The target was an SMI1/KNR4 family protein from uncultured Oscillibacter sp.

Target sequence: MNALDMFLEPHSEPGVTEEEFRDFEAAYGVVLPEDMKEFYRKQNGGFFREGREYFIDDDEYALPLAEFHGLTRTFHPHILTIEHMLKWQRADGFLPRHLVPFCSDQSGDSYFIEAGGGSNHWVYYIFHEEYDEFLNSFLEHPEDCRAAKSFTDFLEKIHTR

Starting minibinder sequence: MTREELEELFEEFLDVLEEEGLDVNDSDDAQEIQDKMVDDFTPGLSFKQRVDFFLMFRSLYRR

All complex structures and effects on binding described here were computed rather than measured.

## Mutant D35L/F57S

Binder D35, in helix 2, had hydrogen-bonded to target H84. F57, in helix 3, had rested against target P77 and H78, with its backbone bonded to H78. The mutant ranked lower than the starting design, which remained the baseline. It could not be placed reliably on the target, and either the loss of the carboxylate or that of the ring may have been responsible.

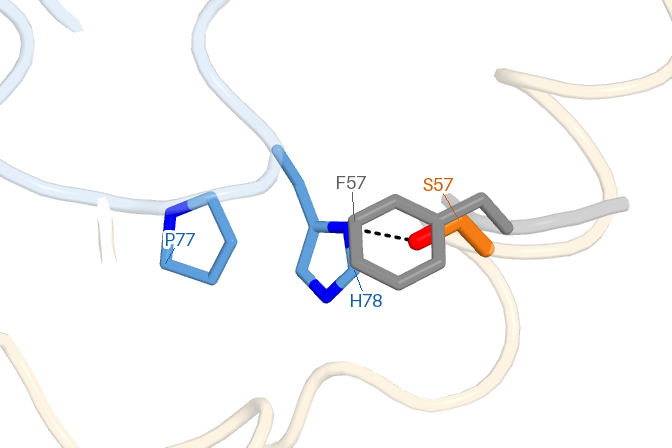
F57S near target P77 and H78, with the old side chain gray, the new one orange and target residues blue. These views use one predicted model apiece and draw its polar contacts as dashes; some don't hold up in repeat predictions, and the text doesn't count them.

## Mutant N25Q/R58F/Y61I

Binder loop residue N25 had grazed target P77 and H78. R58, in helix 3, had formed a salt bridge with target E67 and a hydrogen bond to the D105 backbone, while loop residue Y61 lay against target F47, H76 and H78. This combination ranked far lower. No dependable binding mode emerged, plausibly because charge pairing and aromatic contact were removed together.

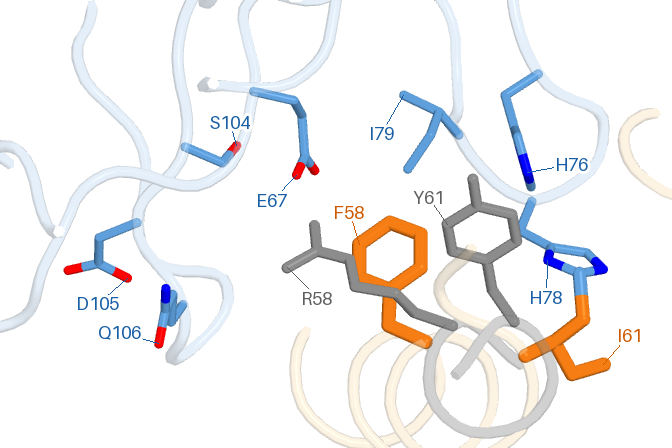
R58F and Y61I near target E67, H76, H78 and D105.

## Mutant R58I

This substitution replaced only the arginine that engaged target E67 and D105. It ranked below the baseline. I58 touched target H78 instead, while binder F54 lost its contact with that histidine and F57 its backbone bond to it. A short hydrophobic side chain probably could not stand in for a long cation at this acidic patch.

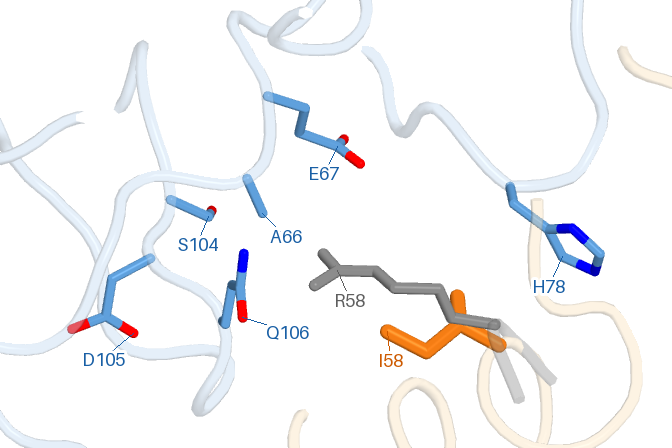
R58I near target E67, H78 and D105.

## Mutant A30V/L45H/R58N

Binder A30, in helix 2, had sat against target H76 and P77, loop residue L45 had brushed target D92, and R58 had paired with target E67. The ranking fell far below the baseline, and the binder's position became uncertain. Asparagine lacks arginine's reach and charge, although the other substitutions may also have contributed.

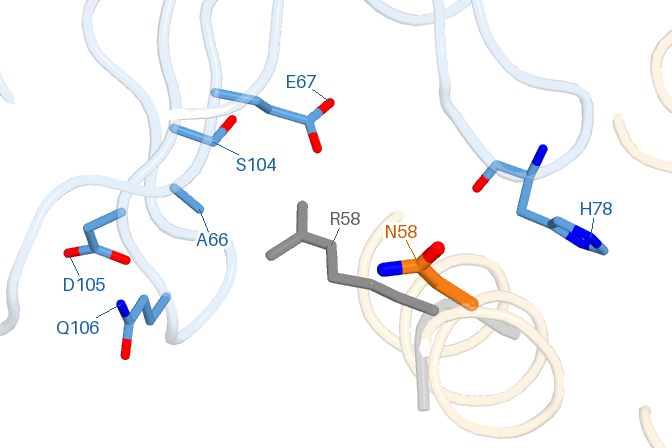
R58N near target E67 and D105.

## Mutant V51N/D52H/R58Y

Along binder helix 3, V51 had contacted target G108 and H128, D52 had hydrogen-bonded to H128 close to the like-charged E129, and R58 had reached E67. The mutant ranked far lower and gave no trustworthy complex. Any relief of repulsion at position 52 was presumably outweighed by losing the valine contact, the salt bridge or both.

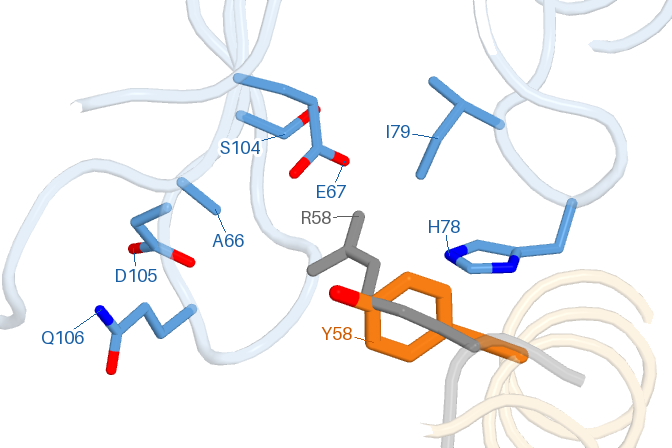
R58Y near target E67, H78 and D105.

## Mutant K48Y

Binder K48, in helix 3, had lain along target H128 and E129 and formed a salt bridge with the latter. The mutant ranked about level with the baseline and was not retained. Y48 kept both neighbors, and its broad ring may have compensated for the missing charge pair.

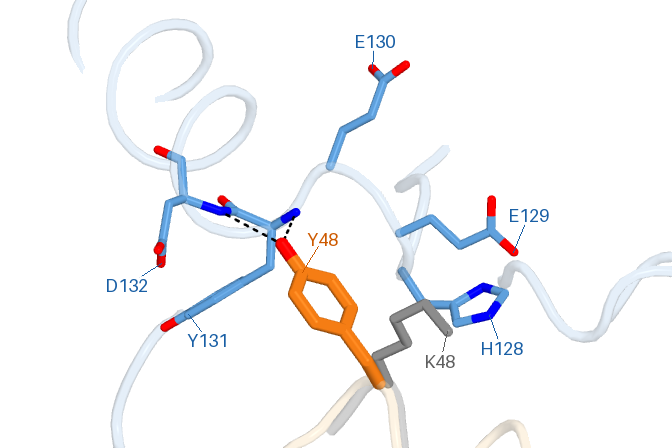
K48Y near target H128 and E129.

## Mutant Q34I/R58D

Binder Q34, in helix 2, had touched target T74, P77 and L80 and hydrogen-bonded to H84 and the backbones of P77 and I79. R58 had been paired with target E67. The double mutant ranked lower, with no reliable placement. An aspartate facing E67 would be expected to repel it, and the effect of I34 could not be separated from this.

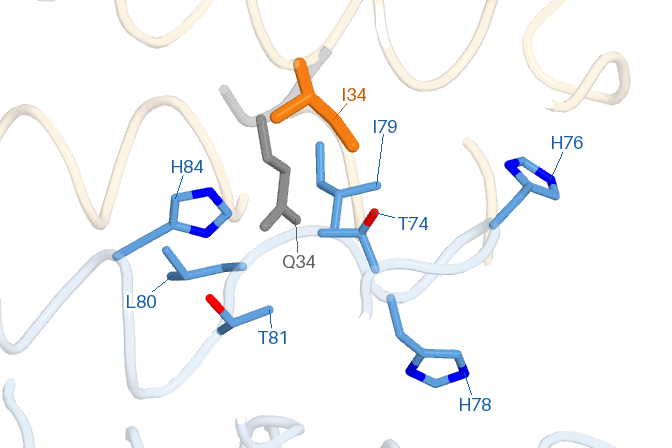
Q34I near target T74, I79, L80 and H84.

## Mutant R50K/F54W/L55A

In binder helix 3, R50 had leaned on target W88 and bonded to its backbone, F54 had contacted H78, L80 and W88, and L55 had met S107. This mutant ranked far higher and became the baseline.

K50 preserved the W88 interactions and added contact with target F94 and a salt bridge to D92. W54 reached target H69, I79, L80, W88 and G108 and hydrogen-bonded to the H78 backbone, whereas A55 only skimmed S107. The larger indole may have filled this partly hydrophobic site better while supplying a hydrogen-bond donor, but no substitution was tested alone.

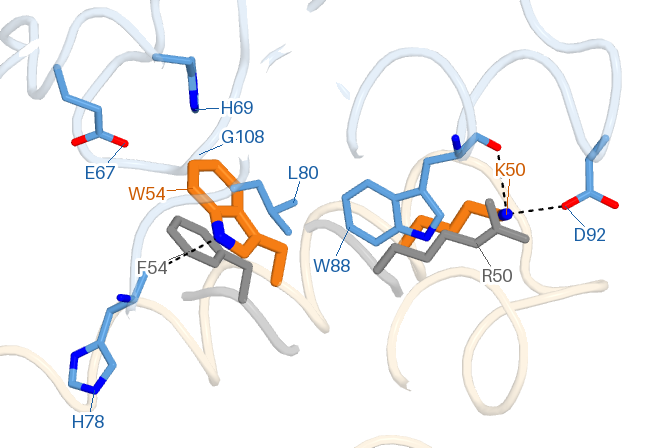
F54W and R50K near target H69, H78, L80, W88 and D92.

## Mutant N25D/F57M

In the new baseline, binder N25 hydrogen-bonded to target H78, and F57 rested against the same residue. The mutant ranked far lower. M57 still touched H78, but D25 lost the hydrogen bond, and binder R58 disengaged from target Q106. The histidine may be better served by a neutral amide and a rigid ring, though their separate contributions were unresolved.

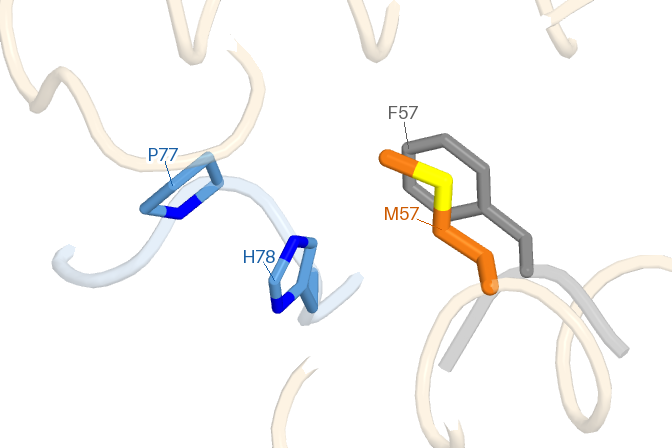
F57M near target P77 and H78.

## Mutant F47I

Binder F47, in helix 3, had nestled among target F94, I126, H128 and Y131. Isoleucine here ranked far below the baseline. It touched only target Q89 and Y131, while binder K48 and V51 lost contact with H128, and K48 also lost its salt bridge to E129. A flat ring probably suited this largely aromatic cluster better and helped seat neighboring residues.

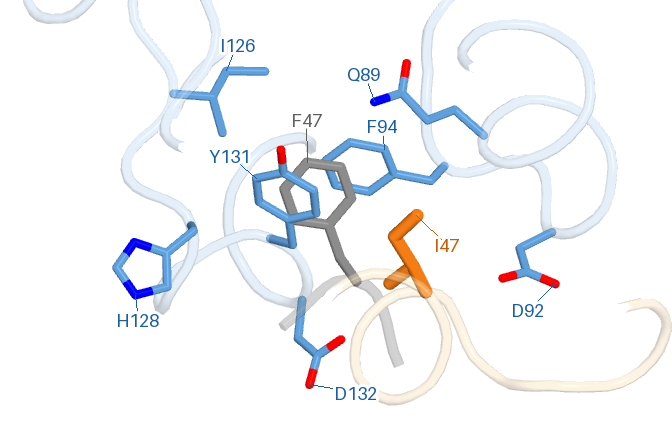
F47I near target Q89, F94, I126, H128 and Y131.

## Mutant P43I

Binder loop residue P43 had made no persistent contact with the target. The mutant ranked lower. I43 likewise stayed clear, while binder N25 and the Y61 backbone lost hydrogen bonds to target H78. Local contacts did not explain the result, but proline may have helped shape the loop before helix 3.

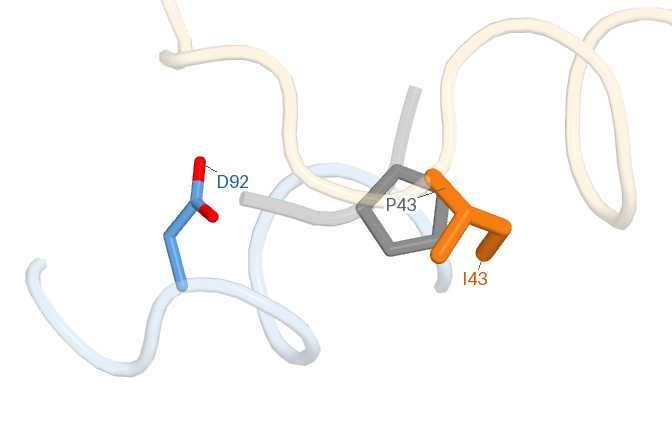
P43I with target D92.

## Mutant Y61H

Binder Y61 had lain against target F47, H76 and H78, with its backbone bonded to H78. The ranking was essentially unchanged, and tyrosine was kept. H61 reproduced these interactions, although binder R63 lost its salt bridge to target E50. A smaller aromatic ring appeared sufficient here.

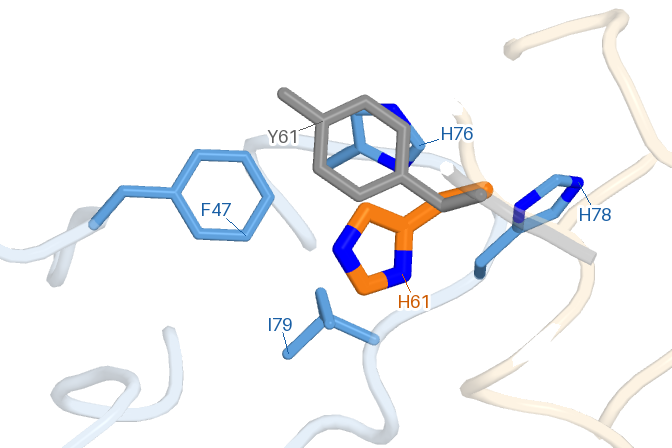
Y61H near target F47, H76 and H78.

## Mutant K48M

Binder K48 had still contacted target H128 and paired with E129. Methionine ranked lower, preserving both contacts but not the salt bridge. Since tyrosine had been tolerated, charge alone seemed an incomplete explanation. Methionine may offer less compensating surface, or the difference may reflect the changed baseline.

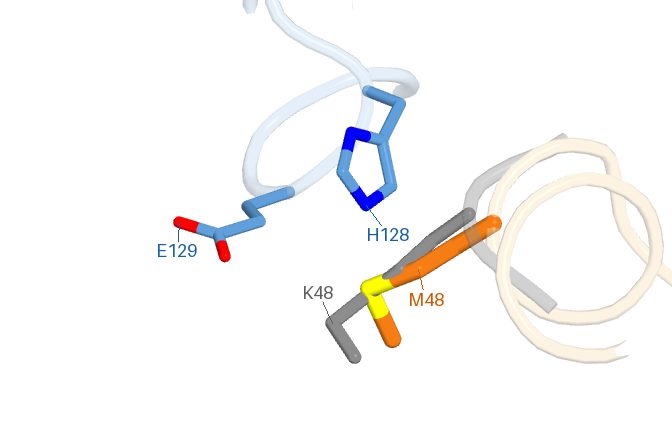
K48M near target H128 and E129.

## Mutant V24S/K48M/K50F

The backbone of binder loop residue V24 had bonded to target H78, K48 had paired with E129, and K50 had engaged W88, F94 and D92. Together the substitutions ranked far lower. S24 kept the backbone bond, and M48 again lacked its salt bridge. F50 touched target M85 and W88 but lost the D92 pairing and the bond to the W88 backbone, which plausibly added to the cost of K48M.

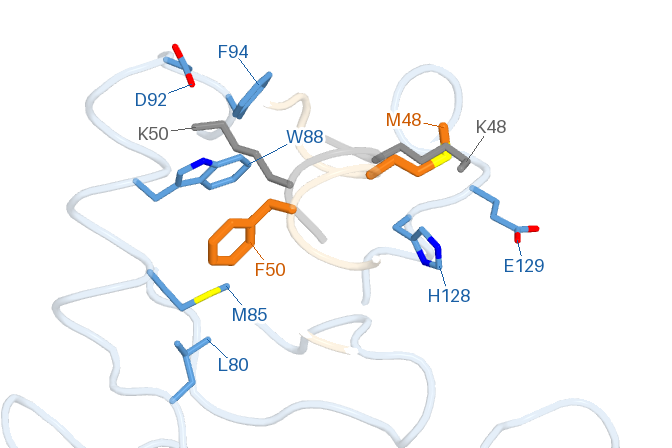
K50F and K48M near target M85, W88, D92 and E129.

## Mutant N25Y/Q31S/M37Y

Binder N25 had hydrogen-bonded to target H78. In helix 2, Q31 had lightly touched target T72 and H84, and M37 had met W88. The mutant ranked far below the baseline. Y25 lay against H78 without the hydrogen bond, S31 lost contact, and Y37 reached target L80 as well as W88. The added bulk apparently did not offset the polar losses, which included the bond from binder Q34 to the target T81 backbone.

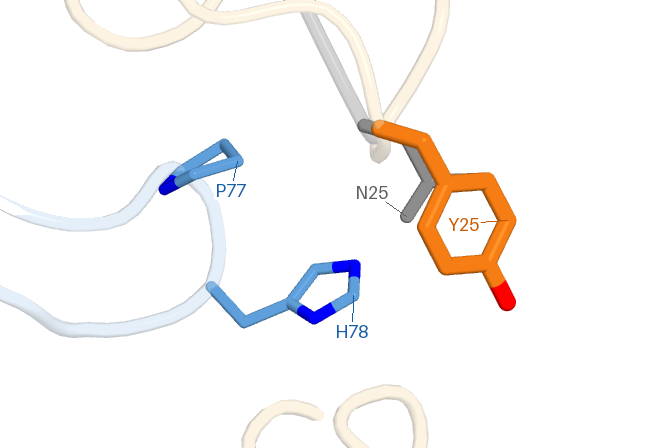
N25Y near target P77 and H78.

## Mutant F47Y/A55L

Binder F47 had occupied the site formed by target F94, I126, H128 and Y131, while A55 had scarcely reached S107. This pair ranked higher and was carried forward. Y47 retained contact with F94, H128 and Y131, and the restored L55 again rested on S107. Renewed contact at position 55 may explain the gain, although a contribution from tyrosine could not be excluded.

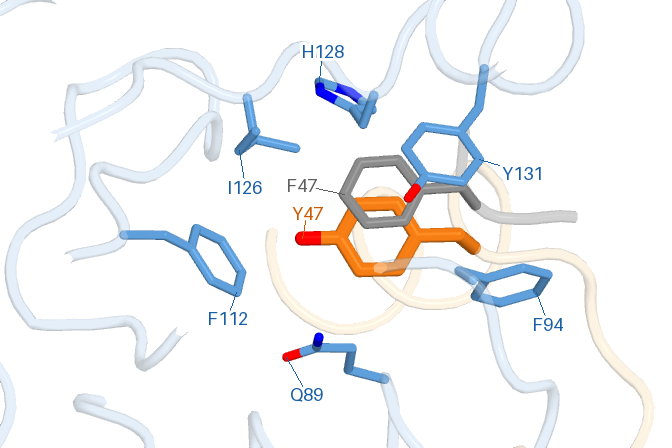
F47Y near target F94, I126, H128 and Y131.

## Mutant Q34P

Binder Q34 had contacted target L80 and H84 and hydrogen-bonded to H84 and the backbones of P77, I79 and T81. Proline ranked higher and was adopted.

P34 sat against target P77 and H84 without those bonds. Binder A30 gained contact with target F75 and H76, and Q31 bonded to the T72 backbone, while W54 lost its hydrogen bond and Y47 its F94 contact. Proline usually disrupts helices, but here its compact ring may have let helix 2 settle more favorably against the target loop.

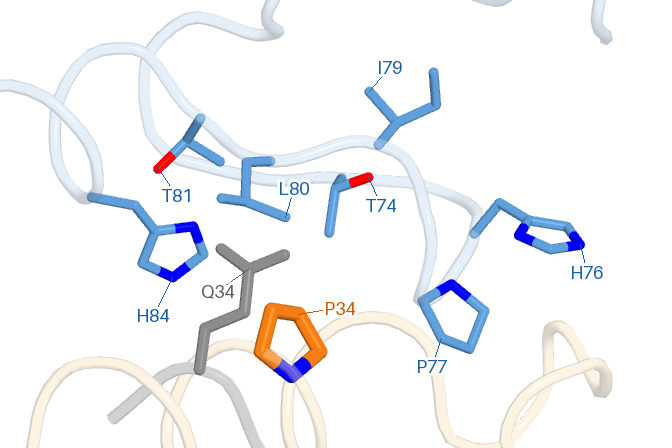
Q34P near target P77, I79, L80, T81 and H84.

## Final design and target preferences

The best design carried Q34P/F47Y/R50K/F54W and ranked far higher than the starting design, with a confidently predicted interface.

Final sequence: MTREELEELFEEFLDVLEEEGLDVNDSDDAQEIPDKMVDDFTPGLSYKQKVDFWLMFRSLYRR

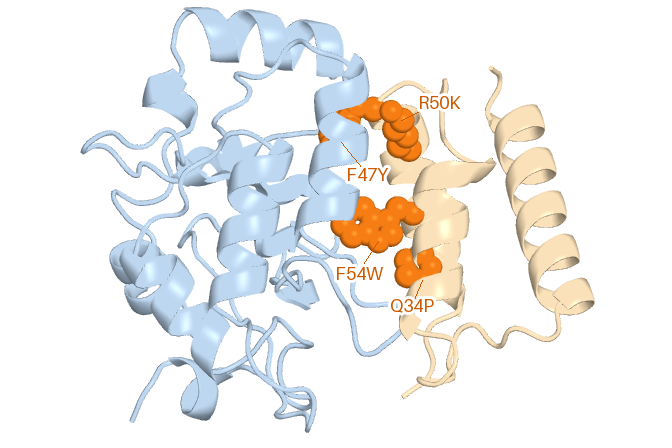
The final complex, with the target pale blue, the binder pale orange and side chains differing from the start as orange spheres.

The predictions favored aromatic residues along binder helix 3: tyrosine or phenylalanine at 47 against target H128 and Y131, and tryptophan at 54 beside target H69, L80 and W88. Phenylalanine at 57 and leucine at 55 also appeared useful, but, like W54, were assessed only in combinations. Cations were favored toward the target's acidic residues, most clearly R58 at E67 and also K48 at E129, although tyrosine was tolerated at 48. K50 suited the backbone of target W88. Elsewhere, proline was preferred at 34 and 43, and either tyrosine or histidine served at 61.

The predictions argued against replacing R58, or introducing isoleucine at 47 or methionine at 48. More tentatively, they disfavored removing the polar groups at 25 and 50 or changing their character. Hydrogen bonds were not all equally valuable, since those at position 34 were given up with a gain in predicted binding.